# Fitting a nanobody to an acyl carrier protein

How does one binder satisfy an oily, aromatic loop and the acidic helix beside it? The loop offers rings to bury and backbone groups to pair with, while the helix carries carboxylates that need water or a polar partner. That is the problem posed by this site on an acyl carrier protein from Enterobacterales.

Target sequence: MVDKIEARIFELVAPYNGRSWLTFKKPILTGDSSLNHTMKMDEQEAMDLLDEIFTEFHLEHDALDFSTYFPGSKTQSKPLTINMLIESAKAGRWLY

Starting nanobody: QVQLQESGGGLVQPGGSLTLSCAASGYTFSTYNHGWFRQAPGKENEGVAAILASDGTKTYADSVKGRFTISRDNAKDTVYLRMNSLKPEDTAIYYCASGNRPTPPPKGTTYWGQGTQVTVSS

Predicted starting complex, target first:
């Protein structure tokens, strides 16, 4: 059975996956890919995408601590993976 | 408003040469990466060449290395693709693209021209 929530999450993420000017290739995204480390989205792009996902799946927007994943000037951050989004959407609440 | 206008396409014999131009407006040209992409009928759009704003680094697809040269003129807000030793496989619509990130960013931050046809036919 095709997982409709998983497919929808990848559909929403896909426009943010761009080709490299150096290699001309898009990364292949999997559930282990992250918005902040694999895709290297900036804060505004990530906020826009998260807002879309949380709105569509009725997740509470203040449940996600954004600074855990995008800490501004600090160098360490927890990866925000596509699997985390999928599992939270399936649960109807942010799990992480 | 950002605009990219390609020109210089046409019909050429195998082994021939063409130079494509892309005139840009509506943004600070020197701070943007620029590149050329192409699409042949029935094929996916593929990258051909790019020039980085940061240091002028040039990159090329393996299929065009040694035959094509990308360049830019920041005074004329124009990027060029000089194509030598053209082959029938180079037949495609060629598109100019620009953006200000190392990876093309999502939604509306990569700008594309309307394309110019290059046909290499014996």
């Amino acid at each position: 059975m095709v997982d409709k929530i998983e497919a929808r999450i990848f559909e929403l993420v896909a426009p943010y996956n761009g080709r490299s000017w150096l290699t001309f290739k898009k990364p292949i995204l999997t559930g282990d890919s992250s918005l902040n480390h694999t895709m290297k989205m900036d804060e505004q792009e990530a906020m826009d995408l998260l807002d879309e996902i949380f709105t569509e799946f009725h997740l509470e927007h203040d449940a996600l601590d954004f600074s855990t994943y995008f800490p501004g000037s600090k160098t360490q951050s927890k990866p925000l993976t596509i699997n985390m989004l999928i599992e939270s959407a399936k649960a109807g609440r942010w799990l992480y | 408003q950002v605009q990219l206008q390609e020109s210089g396409g046409g019909l050429v014999q195998p082994g021939g040469s063409l130079t494509l131009s892309c005139a840009a407006s509506g943004y600070t040209f020197s701070t943007y990466n620029h590149g050329w992409f192409r699409q042949a009928p029935g094929k996916e759009n593929e990258g051909v060449a790019a020039i980085l704003a940061s240091d002028g680094t040039k990159t090329y697809a393996d299929s065009v290395k040694g035959r094509f040269t990308i360049s830019r003129d920041n005074a004329k807000d124009t990027v060029y693709l000089r194509m030598n030793s053209l082959k029938p496989e180079d037949t495609a619509i060629y598109y100019c693209a620009s953006g200000n990130r190392p990876t093309p960013p999502p939604k509306g931050t990569t700008y594309w021209g309307q394309g110019t046809q290059v046909t290499v036919s014996s």

Every structure and binding outcome here comes from computation, and none has been measured. Numbering runs sequentially along each chain, without an antibody scheme.

Each variant carries replacements in the binder and is compared with the parent sequence, the best design up to that point. The first parent has no reliably modelled position on the target.

1. Does changing Asn33 to Leu, Ala97 to Ser and Pro106 to Val strengthen, weaken or preserve binding? Prediction: it weakens it. The first replacement lies in CDR1, one of the binder's three recognition loops, and the others in CDR3. Neither parent nor variant docks convincingly, so contacts cannot explain the decline. The parent stays.

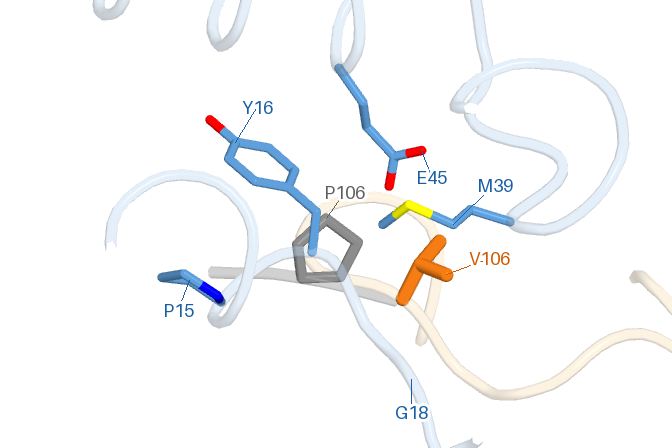
Pro106 to Val near target Pro15, Tyr16 and Gly18, with the old side chain gray, the new one orange and target residues blue, as in every close-up. Here and below, any dashes link polar atoms that lie close in one sampled model; the text goes by what most predictions agree on, which may be fewer bonds.

2. With Ala50 to Trp and Ser98 to Ala, does the binder become less sticky? Prediction: yes, less sticky. CDR2 gains a bulky ring and CDR3 loses a hydroxyl, but there is still no dependable complex to interpret. Both replacements are dropped.

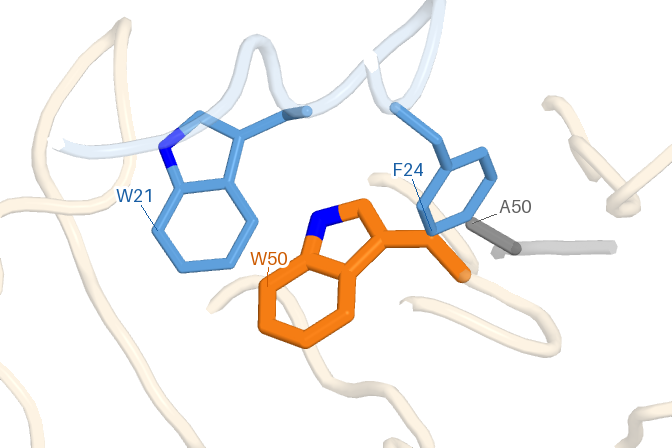
Ala50 to Trp beside target Trp21 and Phe24.

3. Does the Pro105 to Arg variant bind less or more avidly than the parent? Prediction: about equally avidly. A positive charge in CDR3 might seem a natural match for an acidic helix, yet the binder's placement remains uncertain. Pro105 stays.

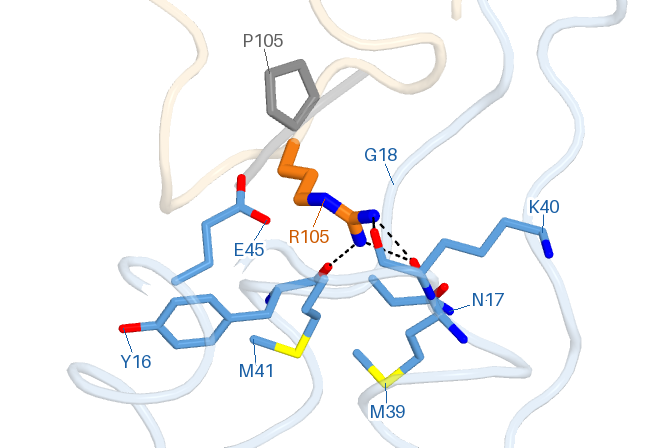
Pro105 to Arg near target Tyr16, Asn17 and Glu45.

4. How do Pro104 to Phe and Thr109 to Arg look for binding? Prediction: very promising, with a large improvement. A well-defined complex appears. In CDR3, Phe104 forms a backbone-to-backbone hydrogen bond with target Arg19 and rests against target Arg19 and Trp21, while Arg109 finds no lasting partner. Replacing proline frees a backbone NH, which may help the loops pair, although neither replacement is tested alone. This variant becomes the parent.

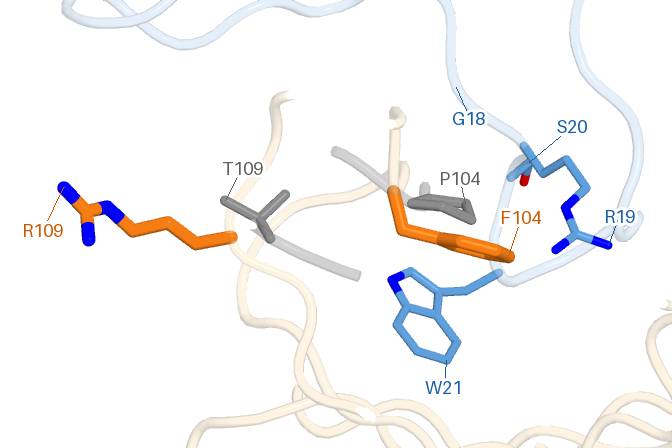
Pro104 to Phe and Thr109 to Arg, with target Gly18, Arg19, Ser20 and Trp21.

5. Do Thr103 to Val and Phe104 to Leu strengthen, weaken or preserve binding? Prediction: they roughly preserve it. Val103 lies against target Gly18 and Arg19, as threonine does. Leu104 keeps the backbone bond and the contact with target Trp21 but no longer leans on Arg19. Binder Arg101 trades its salt bridge from target Asp42 to Glu45 and bonds to the backbone of target Met39 and Lys40. A ring at 104 seems dispensable in this combination, but the parent stays.

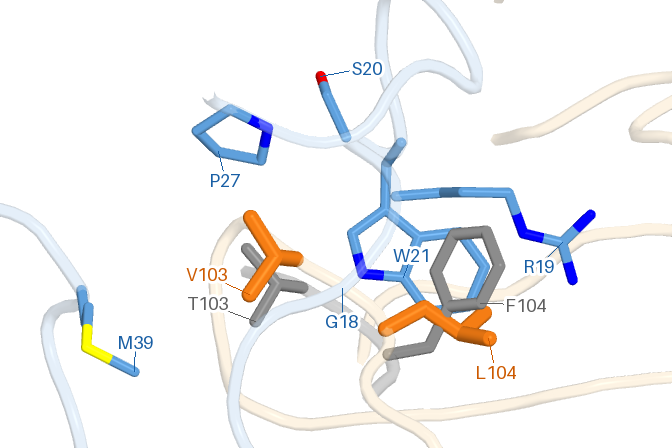
Thr103 to Val and Phe104 to Leu along target Gly18, Arg19 and Trp21.

6. With Arg101 to Leu, Thr103 to Ser and Lys107 to Asp, does stickiness fall? Prediction: yes, it falls. Leu101 cannot keep the salt bridge to target Asp42, and Ser103 only grazes the target loop. Asp107 loses all that lysine provides: a backbone bond to target Pro15, packing against Pro15 and Tyr16, and a salt bridge to Glu52. Repulsion from that glutamate is plausible, though the three CDR3 replacements cannot be separated. None is kept.

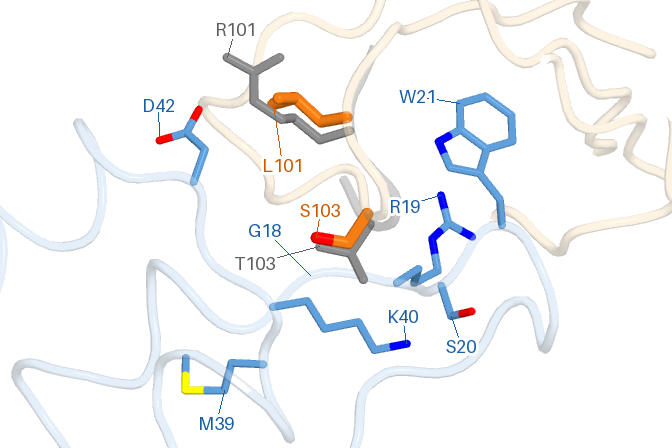
Thr103 to Ser and Arg101 to Leu near target Arg19, Trp21 and Asp42.

7. Does the Phe104 to His variant bind less or more avidly? Prediction: less avidly. Histidine keeps phenylalanine's contacts and adds a hydrogen bond to the backbone of target Arg19. Elsewhere, binder Arg101 gains a bond to the backbone of target Lys40 but loses its salt bridge to Asp42, and binder Pro105 leaves target Asn17. In this parent, those shifts may outweigh the gains. Phe104 stays.

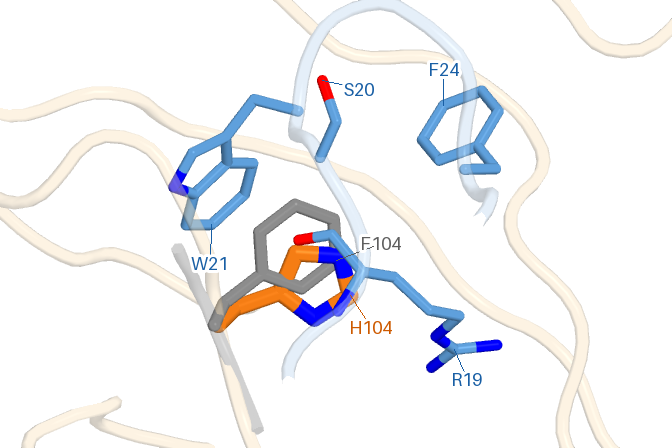
Phe104 to His beside target Arg19, Ser20 and Trp21.

8. What is the outlook for Ser98 to Met with Pro105 to Val? Prediction: poor, as binding deteriorates. Met98 merely brushes target Trp21, as serine does. Val105 retains target Tyr16 and Gly18 but loses Asn17, and binder Phe104 slips off target Arg19. A new salt bridge from binder Arg101 to target Glu45 apparently fails to offset the looser fit. The parent stands.

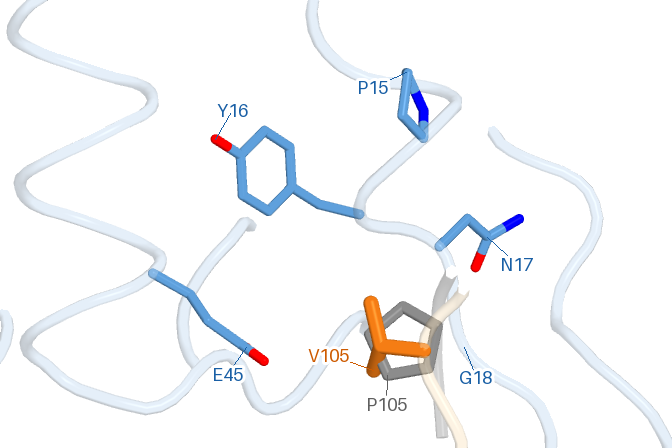
Pro105 to Val near target Tyr16, Asn17 and Gly18.

9. Do Gly99 to Ile and Pro106 to Leu strengthen, weaken or preserve binding? Prediction: they weaken it greatly. In the parent's CDR3, Gly99 sits at the edge of target Trp21 and Pro106 rests on target Pro15. The variant has no reliable docking position. Crowding or a changed loop shape could be responsible, and both replacements are discarded.

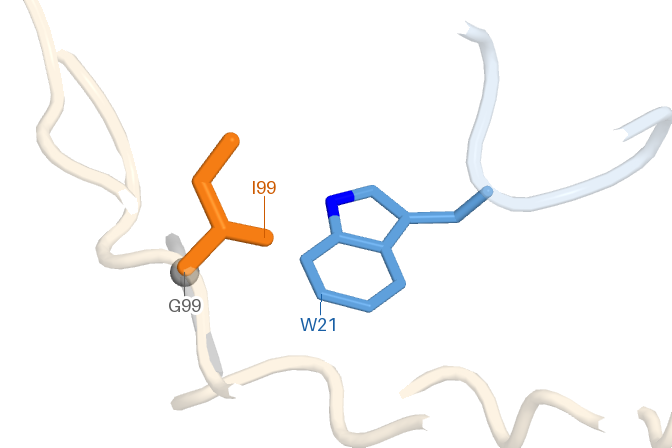
Gly99 to Ile near target Trp21, with the variant superimposed on the parent's pose.

10. With Arg101 to Gly, does the binder become less sticky? Prediction: no, it becomes stickier. Glycine gives up the packing and salt bridge with target Asp42 but keeps the backbone hydrogen bond to target Trp21. Binder Phe104 now also touches target Ser20, and binder Arg109 forms a backbone hydrogen bond with target Glu45, while Pro105 leaves target Asn17. Glycine's freedom may let CDR3 settle better, which would be worth more than an ion pair that comes and goes between variants. This is the new parent.

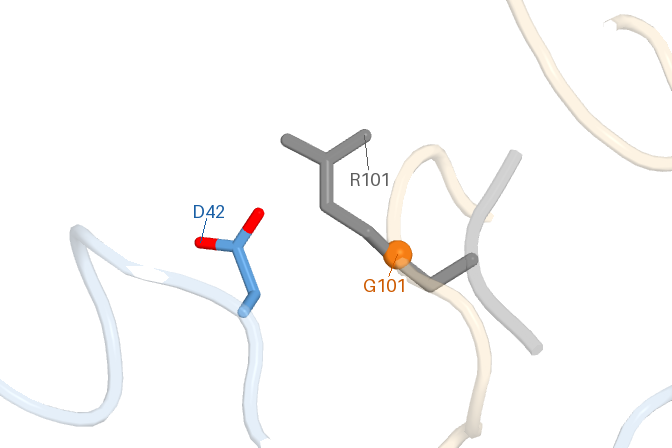
Arg101 to Gly beside target Asp42.

11. Does the variant with Thr59 to Ile, Thr103 to Ile and Arg109 to Leu bind less or more avidly? Prediction: far less avidly. In CDR2, Ile59 still touches target Leu22 and Phe24 but lacks threonine's hydroxyl for bonding to the Leu22 backbone. Leu109 trades the bond with target Glu45 for contact with Asp42. The backbone pairing with target Arg19 moves from binder 104 to Ile103, and binder Pro102 loses its pairing with target Trp21. Added grease seems a poor substitute for the polar contacts, and the parent stays.

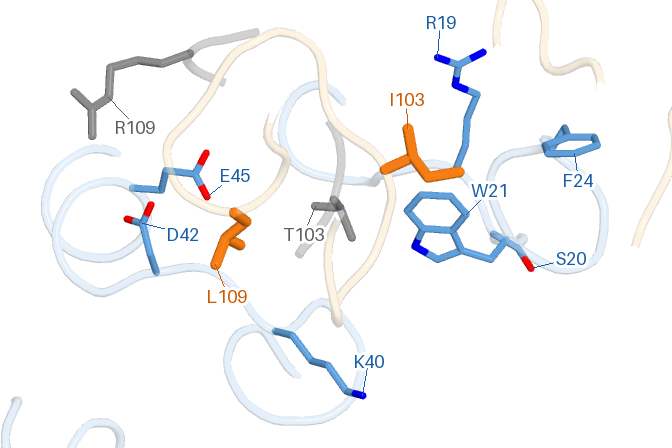
Thr103 to Ile and Arg109 to Leu, with target Arg19, Trp21, Asp42 and Glu45.

12. How do Asn33 to Asp, Thr59 to Glu and Phe104 to Tyr look for binding? Prediction: very poor. The complex can no longer be modelled with confidence. In the parent, Asn33 touches target Trp21, Thr59 meets Leu22 and Phe24, and Phe104 lies along Arg19 to Trp21. Burying carboxylates against that oily patch would be costly, though the tyrosine may contribute too. None carries forward.

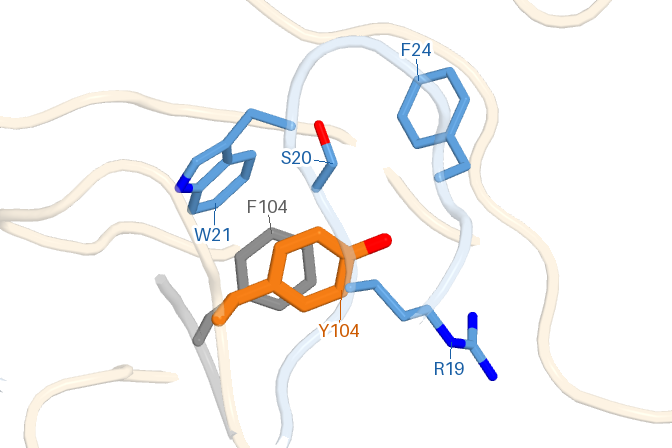
Phe104 to Tyr beside target Arg19, Trp21 and Phe24.

13. Does Pro105 to Ser strengthen, weaken or preserve binding? Prediction: it weakens it greatly. Serine keeps the contact with target Tyr16, loses Gly18 and gains a hydrogen bond to the backbone of target Pro15. These small changes do not explain so large a drop. This particular version of CDR3 may depend on proline's stiffness, and Pro105 is retained.

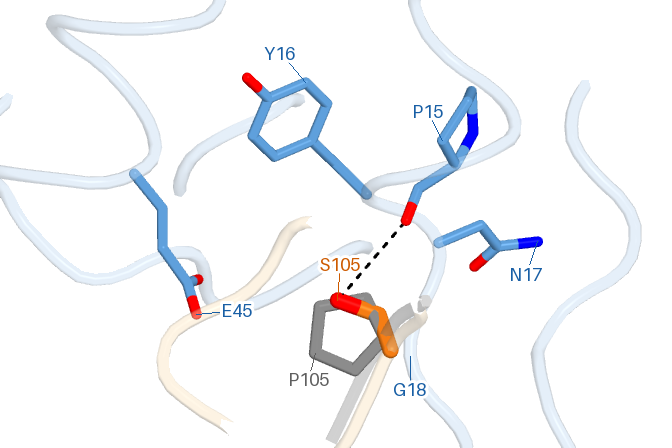
Pro105 to Ser near target Pro15, Tyr16 and Gly18.

14. With Leu52 to Val, is the binder any less sticky? Prediction: no, about equally sticky. The shorter CDR2 side chain still reaches target Leu22 but no longer Trp21. Other binder residues surround that tryptophan, which may make this contact expendable. With no clear gain, Leu52 stays.

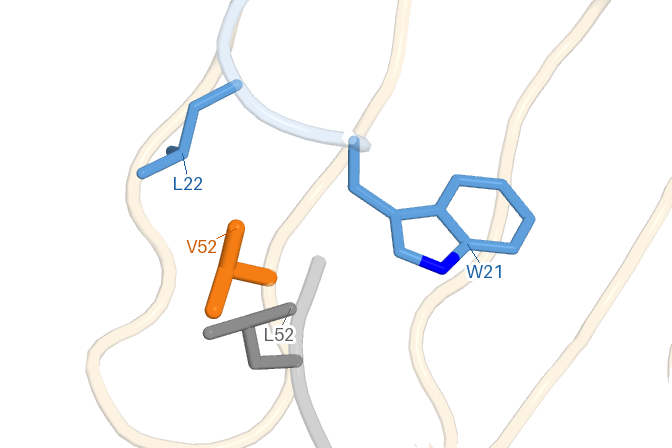
Leu52 to Val beside target Trp21 and Leu22.

15. Does the Lys107 to Val variant bind less or more avidly? Prediction: less avidly. Valine keeps the backbone bond to target Pro15 and the packing against Pro15 and Tyr16. Only the salt bridge to target Glu52 disappears, which suggests that lysine's charge matters here and agrees with the decline in the variant containing Asp107. Lysine stays.

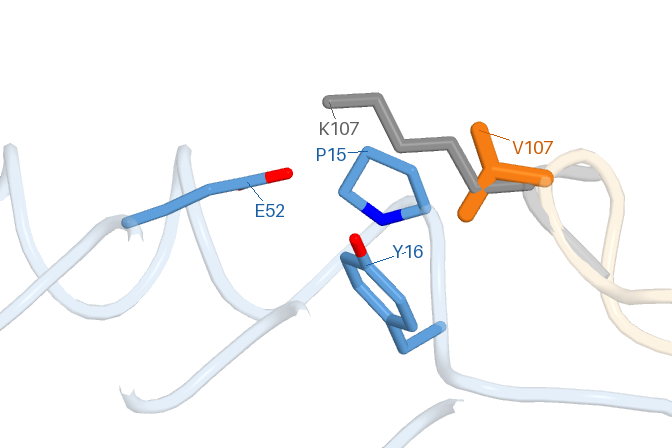
Lys107 to Val with target Pro15, Tyr16 and Glu52.

16. What is the outlook for Thr31 to Lys, Phe104 to His and Pro105 to Ser? Prediction: very promising, with binding much improved. Lys31 in CDR1, like the threonine, has no steady target contact. His104 touches only target Arg19, and Ser105 lies against Tyr16 and Asn17 instead of Tyr16 and Gly18. The backbone pairing with target Arg19 passes from binder 104 to Thr103. Binder Pro102 leaves target Trp21 and Lys40 for Gly18, binder Asn100 meets target Asp42, and framework Asn45 loses a hydrogen bond to target Arg19.

His104 and Ser105 each hurt alone in earlier parents, so together they may support a different loop arrangement. A similar shift in pairing accompanies the decline in variant 11, however, so that shift is not a sufficient explanation, and Lys31 may help indirectly. All three replacements enter the parent.

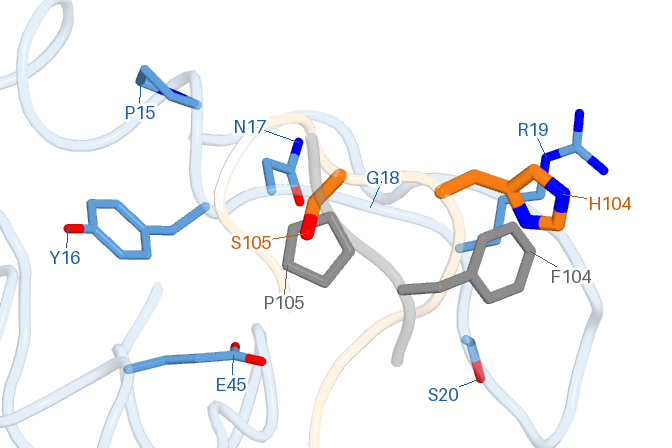
Pro105 to Ser and Phe104 to His along target Tyr16, Asn17, Gly18 and Arg19.

17. Does Gly35 to Ser strengthen, weaken or preserve binding? Prediction: it weakens it. At the end of CDR1, serine presses against target Trp21, which glycine only skims. Meanwhile framework Phe37 loses contact with that tryptophan, and binder Asn100 leaves target Asp42. Even a small side chain may take up room the ring needs. Gly35 stays.

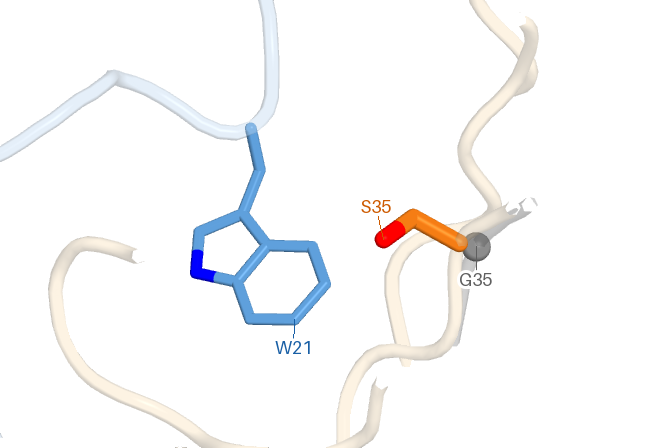
Gly35 to Ser beside target Trp21.

18. With Ser98 to Lys, Ser105 to Tyr and Gly108 to Ile, does the binder become less sticky? Prediction: yes, much less sticky. No trustworthy complex remains. In the parent, Ser98 borders target Trp21, Ser105 meets Tyr16 and Asn17, and Gly108 lightly touches Pro15 and Glu45. Enlarging all three may crowd CDR3, though no single replacement can be blamed. The parent stands.

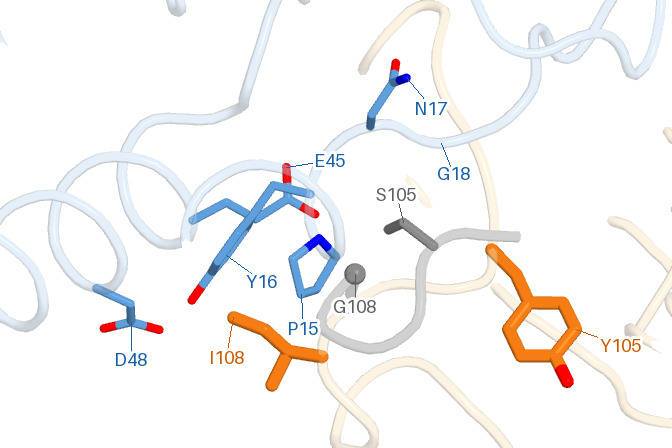
Ser105 to Tyr and Gly108 to Ile near target Pro15, Tyr16, Asn17 and Glu45.

19. Does the variant with Leu52 to Phe, Lys107 to Trp and Arg109 to Tyr bind less or more avidly? Prediction: far less avidly. Its position on the target becomes uncertain. In the parent, Lys107 pairs with target Glu52, and Arg109 now lies along target Gln44 and Glu45 and forms a salt bridge to Asp48. Aromatic rings cannot replace those charges, and Phe52 may also crowd target Trp21 and Leu22. The replacements are dropped.

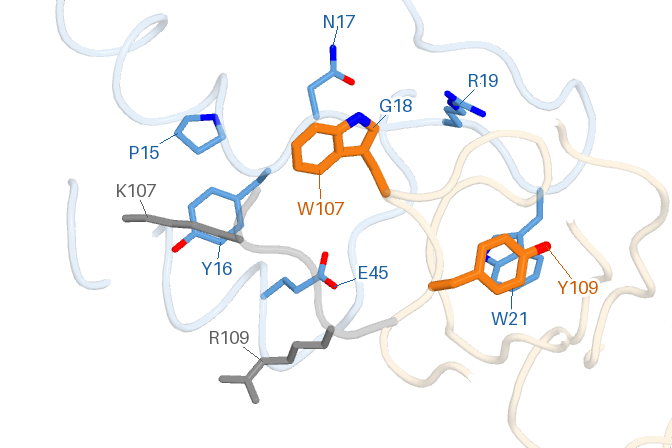
Lys107 to Trp and Arg109 to Tyr near target Pro15, Tyr16 and Glu45, with the variant superimposed on the parent's pose.

The best design overall is variant 16, which differs from the start by carrying Lys31, Gly101, His104, Ser105 and Arg109. Its interface is modelled with confidence, and its predicted binding is far better than the starting nanobody's.

Final sequence: QVQLQESGGGLVQPGGSLTLSCAASGYTFSKYNHGWFRQAPGKENEGVAAILASDGTKTYADSVKGRFTISRDNAKDTVYLRMNSLKPEDTAIYYCASGNGPTHSPKGRTYWGQGTQVTVSS

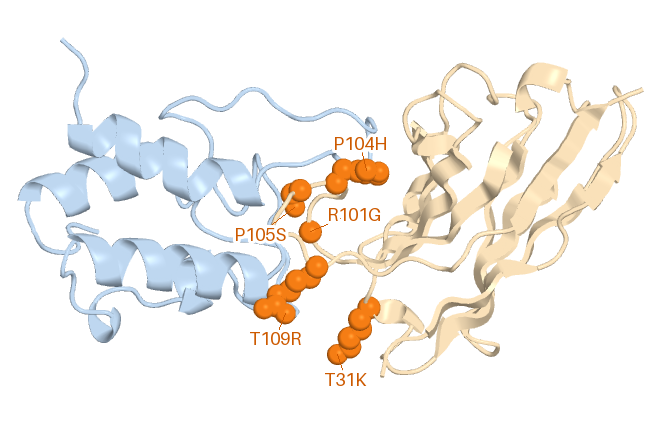
The final complex, with the target pale blue, the binder pale orange and side chains that differ from the start as orange spheres.

So what does this target want? Around its Trp21, Leu22 and Phe24, the predictions favor a roomy, uncharged cradle. The binder supplies it with Asn33, Phe37, Ala50, Leu52 (or valine) and Thr59, whose hydroxyl can bond to the target backbone, while Gly35 leaves space.

Along target Pro15 to Trp21, they favor a CDR3 that bonds through its backbone: binder Gly101 with Trp21, Thr103 with Arg19 and Lys107 with Pro15. Binder Pro106 rests on target Pro15, and His104 and Ser105 are favored only as a set, with Lys31 alongside.

At the acidic helix, they favor long, positive side chains, with binder Lys107 reaching target Glu52 and Arg109 reaching Asp48. Charge needs the right position, since glycine does better than arginine at 101. The predictions argue against losing the charge at 107 or filling the space at 35 and, less certainly because those replacements come in groups, against acids near the aromatic patch, neutral residues at 109 and bulk at 98, 99 or 108.